# Designing a minibinder against Imm1

The target is the immunity protein Imm1 from Streptomyces.

Target sequence: MFEIRVICDPADADRVTAALTTAFAIGDARRYPTRDGKRTRLYLAADHHPAPKDWPTPEQAYASAPSINSEIGWTACTLATAECFTELDREFYLRKAALLDRIALLDEPAGTDGDATDTAFAAAVYLLDIDQPGVICDPRAYVRQQYARLHDQ

Starting binder sequence: QIDEDLIKFRLYFADFIDFFADIMKKRDDDAVKELREVLLELAEIFNNDDLTDEEMKEKARNLYKKIKKLMRKYKELNQ

Co-folded model of the target and the binder:
Amino acid sequence: MFEIRVICDPADADRVTAALTTAFAIGDARRYPTRDGKRTRLYLAADHHPAPKDWPTPEQAYASAPSINSEIGWTACTLATAECFTELDREFYLRKAALLDRIALLDEPAGTDGDATDTAFAAAVYLLDIDQPGVICDPRAYVRQQYARLHDQ
Amino acid sequence: QIDEDLIKFRLYFADFIDFFADIMKKRDDDAVKELREVLLELAEIFNNDDLTDEEMKEKARNLYKKIKKLMRKYKELNQ
């Protein structure tokens, strides 16, 4: 949090304030004339814009996703061709978590299936443990965000 | 619509994937070879655009039974 102080022509005050509001979060803004009355003093309470968090809905995250069956096939094929004694890539765990999230979303409107939800949550937590993003967030929402970025080439 | 056998398969899928991933980190033997063949069969079924929904459901049901047997057979190997 910081304060911005500007001395400018009165005719520029609105344009300067608009430009600063684009660059920073502007709170309390005060204007006073200078002692000679020829210019304006601006006092702007400011902070950095918070980092935008794109938390897409499931519909947004999966709008262009391959079918659930196709993702099952990809997951199986990728695992079947992996070398023994190696770790699987991040993409594998991201797509697995997204797949399980999509399966859970199909079951949750029925209101009775906890196993699919638990499985999706566990896979999402595993991705968070890989990434260690340094934020506190819903693990399944994190999967949706990361999956959407995968398809934003 | 949702078929009960496909729902069971989807729920068991994560367990199978985790089971195989654990084994392949520790071994490269005939157990791993047999499990890879099942995974390739699974991939063939779910990637085949020519299967009807009924053909896919039948193949998935048979594969689910095979996966259950293999996981039980090799469970002691995954100490």

All structures and outcomes here are computed, so every statement about binding is a prediction from a modelled interface, not a measurement.

## 1. p.Asp28Val

The binder's loop residue Asp28 rests against target Cys84 and Phe85. What happens when it becomes valine?

The variant ranks far worse, and the starting design remains the baseline. No reliable complex emerges, so the cause is uncertain, but a branched, nonpolar residue may distort the loop.

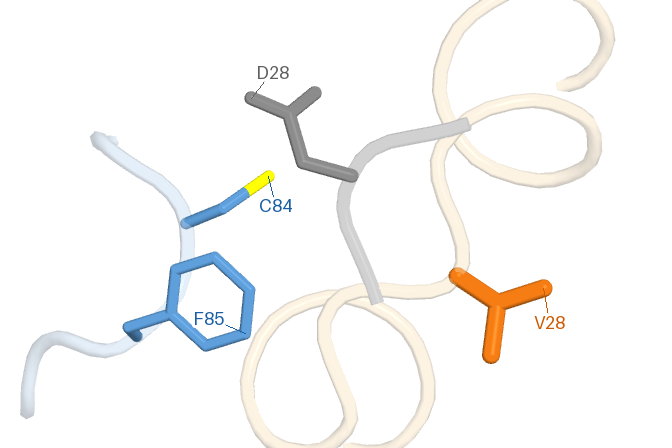
p.Asp28Val is overlaid on the earlier pose near Cys84 and Phe85, with the old side chain gray, the new one orange and target residues blue. Throughout, dashed lines are the polar contacts of just the one model drawn; only those that persist from model to model count as bonds in the text.

## 2. p.Phe46Asp

Phe46, in binder helix 2, lies against target Asn69 and Ile72. How does aspartate compare?

It is inferior by the score. Asp46 keeps Asn69 and hydrogen-bonds to the target's Ser70 backbone, but loses Ile72, while binder Asn47 loses target Gly73. The new bond probably cannot repay the loss of the ring's packing.

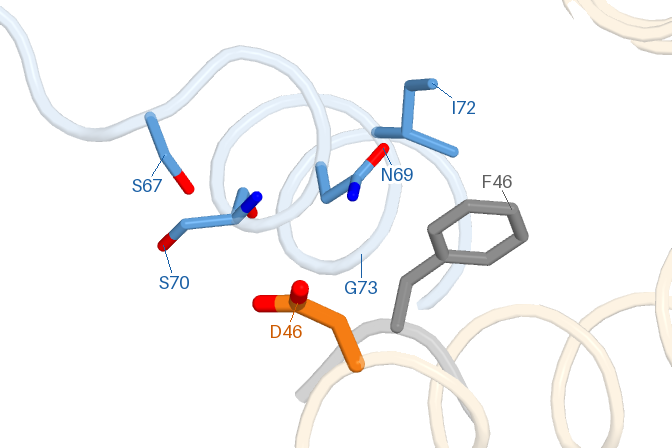
p.Phe46Asp is shown with target Asn69, Ser70 and Ile72.

## 3. p.Arg36Lys

Arg36, in binder helix 2, hydrogen-bonds to the backbone of target Ala80 and Ala82. What does lysine do here?

The predicted effect is neutral. Lys36 keeps the Ala82 bond and leans on Ala80, so another long, positive side chain seems able to serve.

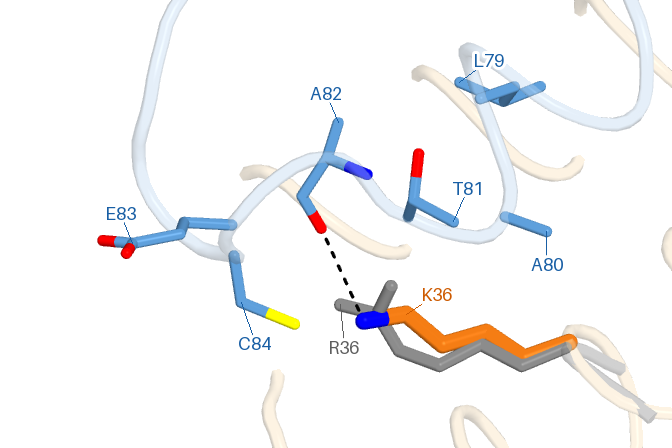
p.Arg36Lys is shown with target Ala80 and Ala82.

## 4. p.Ala21Glu

Ala21, in binder helix 1, only grazes target Leu79. What follows from glutamate?

This variant is predicted to bind better and becomes the baseline. Glu21 lies against target Leu79 and Tyr93, hydrogen-bonds to Tyr93 and forms a salt bridge with Lys96. Binder Lys25 also bonds to Tyr93. Reaching these polar partners likely outweighs some packing lost at binder Arg10 and Phe13.

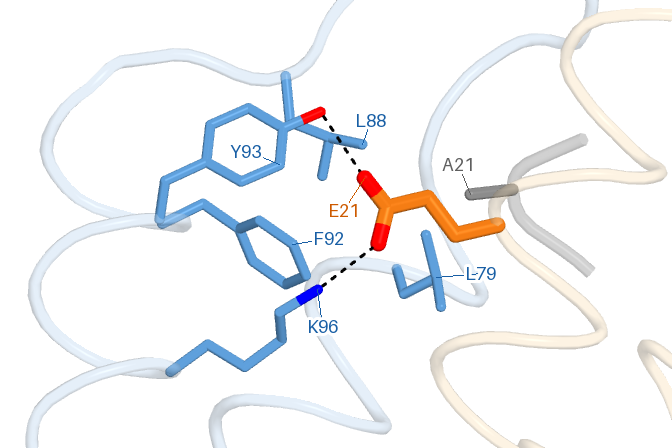
p.Ala21Glu is shown with target Leu79, Tyr93 and Lys96.

## 5. p.Leu40Phe

Leu40, in binder helix 2, touches target Ala80. Does phenylalanine change the ranking?

The variant ranks level with the baseline, which still carries only p.Ala21Glu. Phe40 reaches target Thr81 as well as Ala80, but the extra bulk apparently adds little.

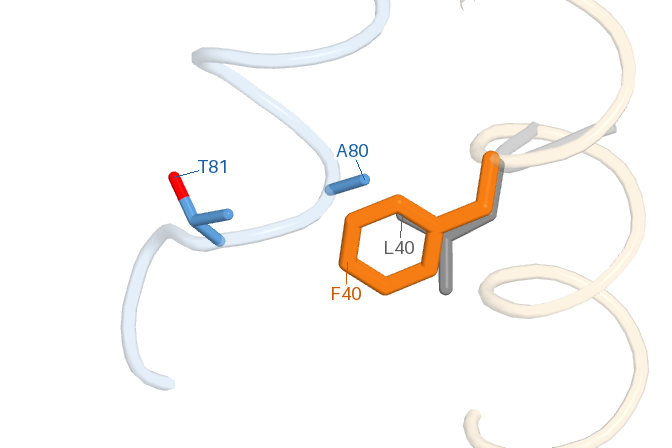
p.Leu40Phe is shown with target Ala80 and Thr81.

## 6. p.Asp15Asn

Asp15, in binder helix 1, has no consistent partner on the target. What comes of swapping it for neutral asparagine?

Predicted binding hardly moves. Asn15 merely brushes target Thr119, suggesting that this charge matters little to the interface.

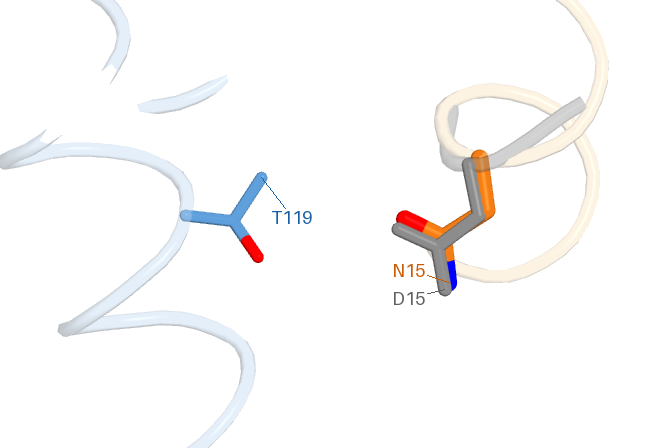
p.Asp15Asn is shown with target Thr119.

## 7. p.Phe46Leu

How does leucine fare in place of binder Phe46, against target Asn69 and Ile72?

The variant is expected to be a weaker binder. Leu46 retains both partners and adds target Gly73, so the contacts do not explain the drop. Taken with the aspartate result, it suggests that the broad aromatic ring matters.

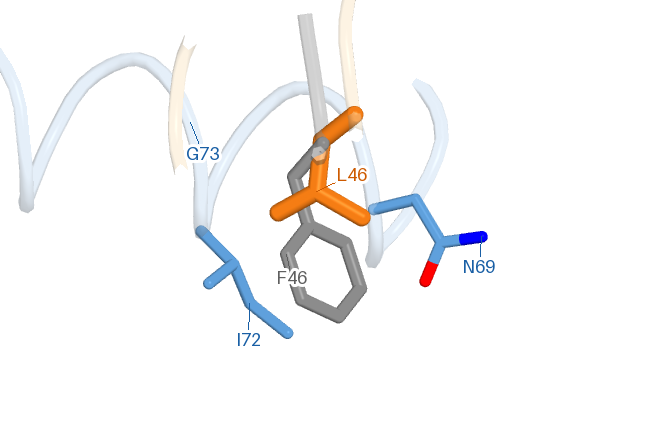
p.Phe46Leu is shown with target Asn69, Ile72 and Gly73.

## 8. p.Asn47Arg

Asn47, in binder helix 2, sits against target Gly73. What is the effect of arginine?

The two designs are comparable by the score. Arg47 still meets Gly73 and finds no partner for its charge, while gains and losses along helix 1 may cancel.

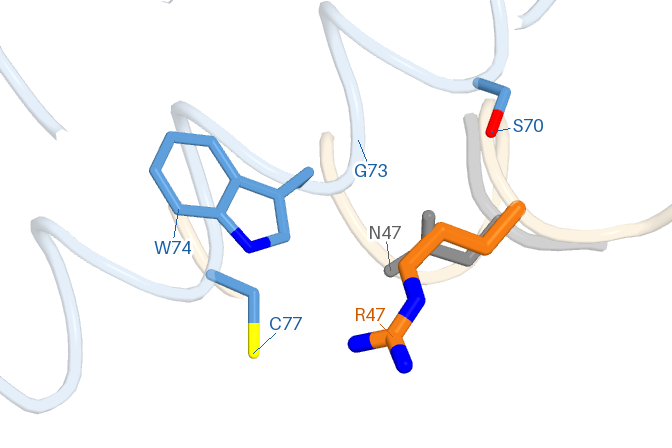
p.Asn47Arg is shown with target Gly73, Trp74 and Cys77.

## 9. p.Ile2Val

Near the binder's N-terminus, Ile2 touches target Leu106. What if it is shortened to valine?

The ranking is essentially unchanged. Val2 only skims Leu106, and binder Ile7 and Arg10 pick up target Asp107 and Ile103, respectively. The Leu106 contact appears peripheral.

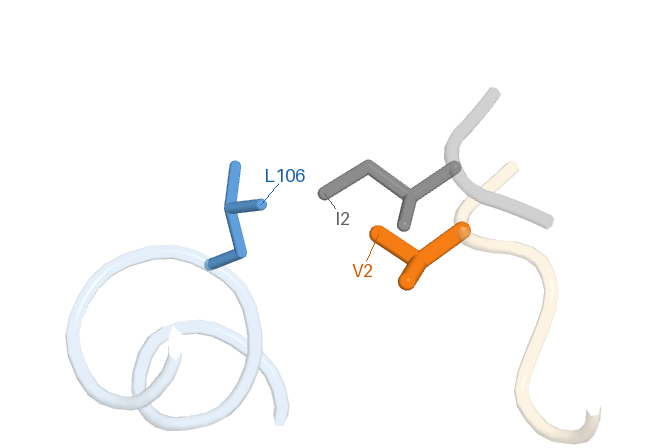
p.Ile2Val is shown with target Leu106.

## 10. p.Arg36Tyr

Binder Arg36 bonds to the backbone of target Ala80 and Ala82 and also rests on Ala80. How does tyrosine perform?

The predicted effect is strongly negative. Tyr36 touches target Ala80 and Cys84 and bonds only to Ala82. Lysine tolerated having that single bond, so the likelier cause is the missing charge or the rigid ring. These target residues lie at a helix's C-terminal end, where exposed carbonyls generally welcome positive groups.

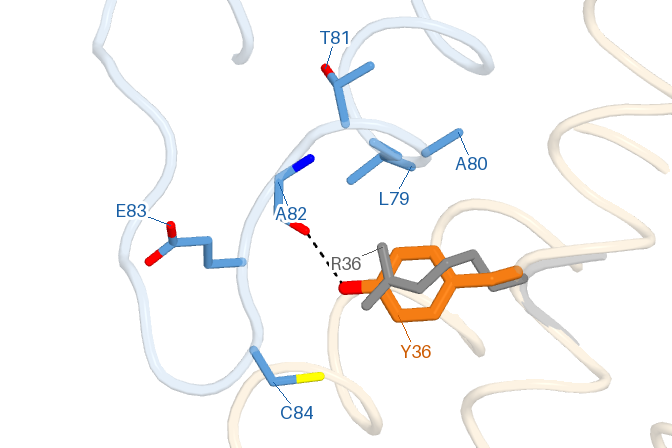
p.Arg36Tyr is shown with target Ala80, Ala82 and Cys84.

## 11. p.Phe20Leu

Phe20, in binder helix 1, contacts target Leu79. Where does leucine rank?

It ranks alongside the baseline. Leu20 keeps the contact, and binder Met24 also reaches Leu79. Nonpolar cover seems sufficient here, with or without a ring.

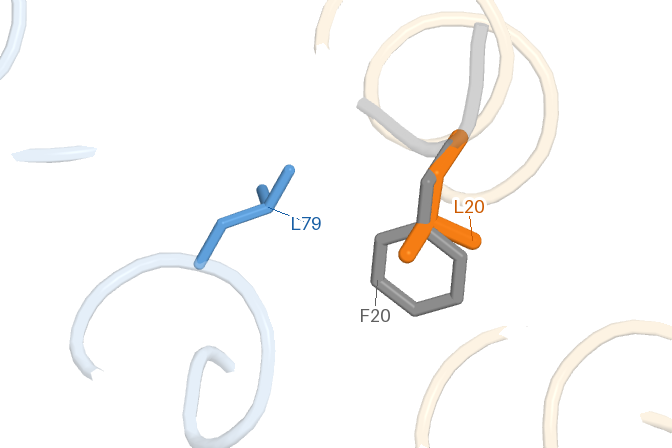
p.Phe20Leu is shown with target Leu79.

## 12. p.Ile2Asp

What happens when binder Ile2, which touches target Leu106, becomes aspartate?

The variant is predicted to bind about as well as the baseline. Asp2 makes no lasting contact with the target, further evidence that this position contributes little.

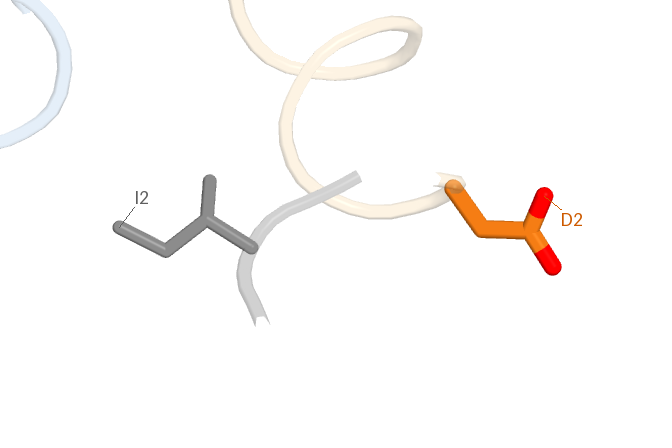
p.Ile2Asp is shown with the old binder overlaid on the new pose and no target residue near enough to draw.

## 13. p.Arg27Ile

The binder's loop residue Arg27 makes only glancing contact with target Cys84 and Phe85. What does isoleucine do?

The variant is far inferior by the score. Ile27 touches the same pair just as lightly, but binder Asp29 now engages Cys84, and binder Glu21 and Lys25 both lose their bonds to target Tyr93. The loop may have rearranged, although the contacts do not clearly account for so large a drop.

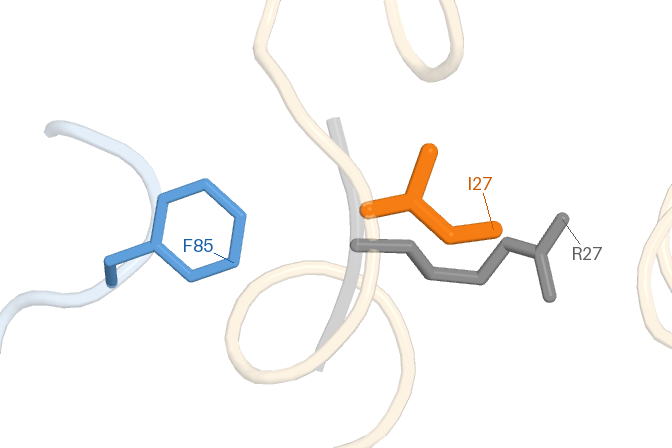
p.Arg27Ile is shown with target Phe85.

## 14. p.Ala14Ser

Ala14, in binder helix 1, just reaches target Leu100 in the baseline. How does serine compare?

No clear change in binding is predicted. Ser14 brushes target Leu100 and Thr119, and is probably too close to alanine in size to alter the packing much.

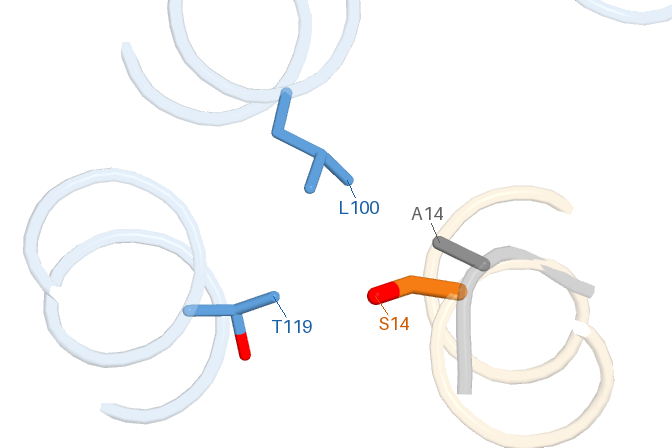
p.Ala14Ser is shown with target Leu100 and Thr119.

## 15. p.Leu39Arg

Leu39, in binder helix 2, nestles among target Ala76, Leu79 and Ala80. What results from arginine?

A much weaker binder is expected, and the model cannot place it reliably on the target. Burying a large, charged group in this nonpolar patch is the likely problem.

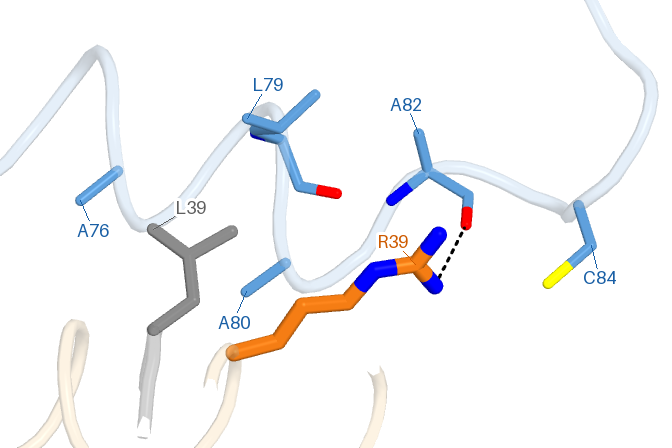
p.Leu39Arg is shown with target Ala76, Leu79 and Ala80.

## 16. p.Leu40Val

How does valine fare in place of binder Leu40, beside target Ala80?

The predicted effect is negligible. Val40 makes only slight contact with Ala80. Since phenylalanine was also neutral, size seems unimportant here.

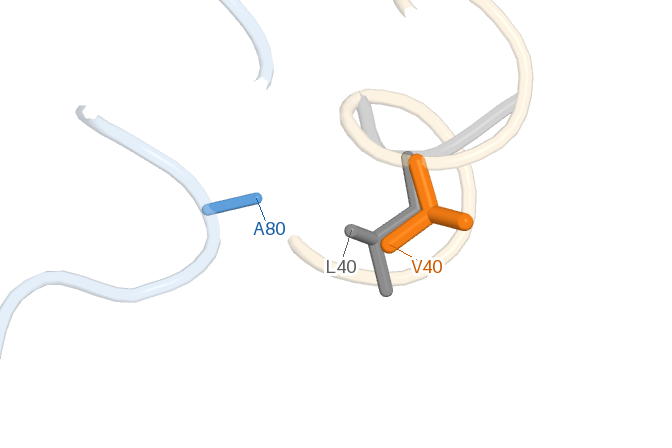
p.Leu40Val is shown with target Ala80.

## 17. p.Arg36Gln

Binder Arg36 hydrogen-bonds to target Ala80 and Ala82. What if glutamine takes its place?

The variant ranks worse. Gln36 grazes both residues without bonding to either, and binder Glu21 loses its bond to target Tyr93. Glutamine is polar but shorter and uncharged, which suggests that polarity alone is not enough.

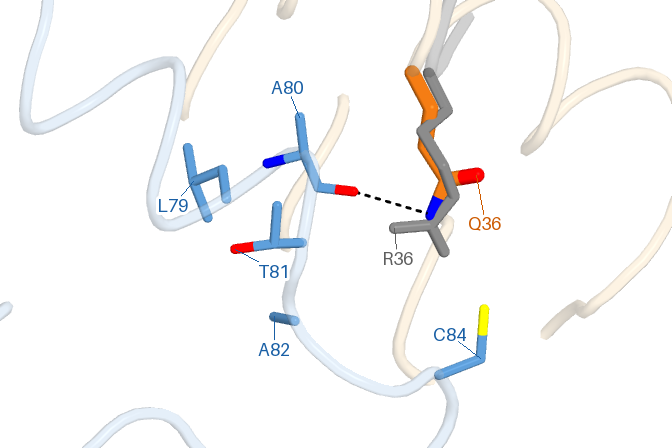
p.Arg36Gln is shown with target Ala80 and Ala82.

## 18. p.Arg36Leu

What does leucine do in place of binder Arg36, facing the backbone of target Ala80 and Ala82?

It is predicted to bind far worse, and no dependable pose is found. Leucine offers neither a charge nor a side-chain hydrogen bond, which fits the inference that this site prefers a long, positive donor.

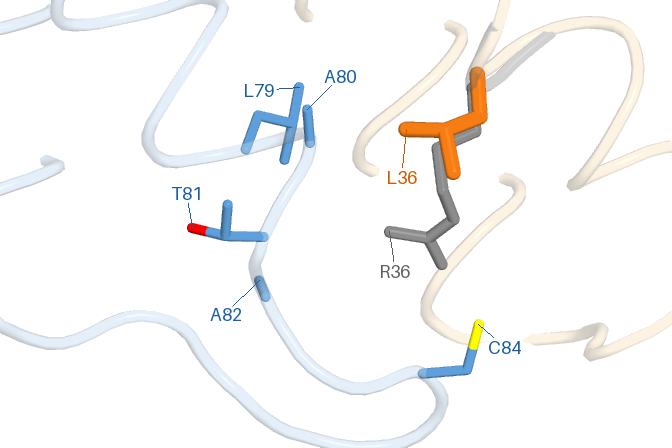
p.Arg36Leu is shown with target Ala80 and Ala82.

## 19. p.Ala14Met

Binder Ala14 lightly touches target Leu100. What follows from methionine?

The variant is superior by the score and becomes the baseline. Met14 settles against both target Leu99 and Leu100. Its long, flexible, nonpolar side chain probably fills space that alanine and serine leave open.

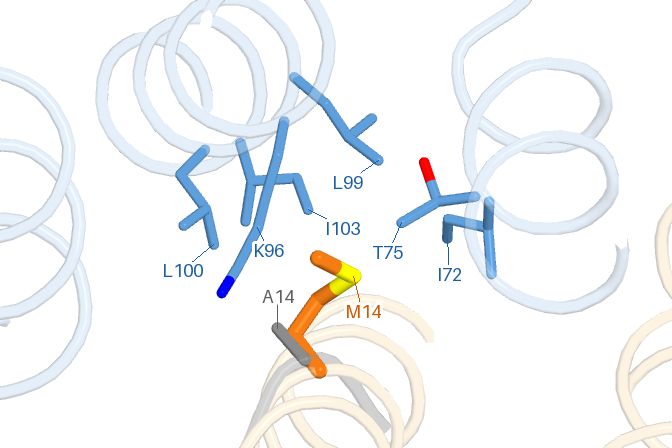
p.Ala14Met is shown with target Leu99, Leu100 and Ile103.

## The resulting design

The best design is p.Ala14Met/p.Ala21Glu. It ranks far better than the start, and its interface is predicted with confidence.

Final binder sequence: QIDEDLIKFRLYFMDFIDFFEDIMKKRDDDAVKELREVLLELAEIFNNDDLTDEEMKEKARNLYKKIKKLMRKYKELNQ

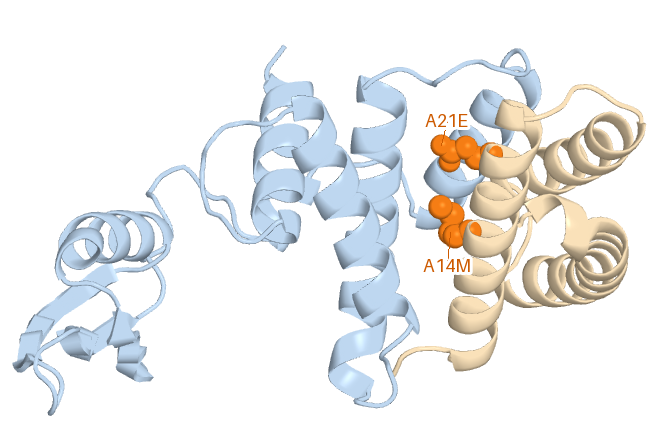
The final complex shows the target in pale blue, the binder in pale orange and the side chains changed from the start as orange spheres.

## What the predictions favor

On binder helix 1, the predictions favor a long nonpolar residue at position 14, against target Leu99 and Leu100, and glutamate at 21, facing target Tyr93 and Lys96. Binder Asp18 and Lys25 form salt bridges with target Lys96 and Glu87, respectively, though neither was varied.

On helix 2, they favor arginine or lysine at 36 for the target's backbone around Ala82, leucine at 39 for its Ala76, Leu79 and Ala80 patch, and phenylalanine at 46 against its Asn69 and Ile72. Binder positions 2, 15, 20, 40 and 47 tolerate the edits tried.

The predictions argue against uncharged residues at 36, arginine at 39, smaller side chains at 46, and branched nonpolar replacements for the binder's Arg27 and Asp28, in the loop beside target Cys84 and Phe85.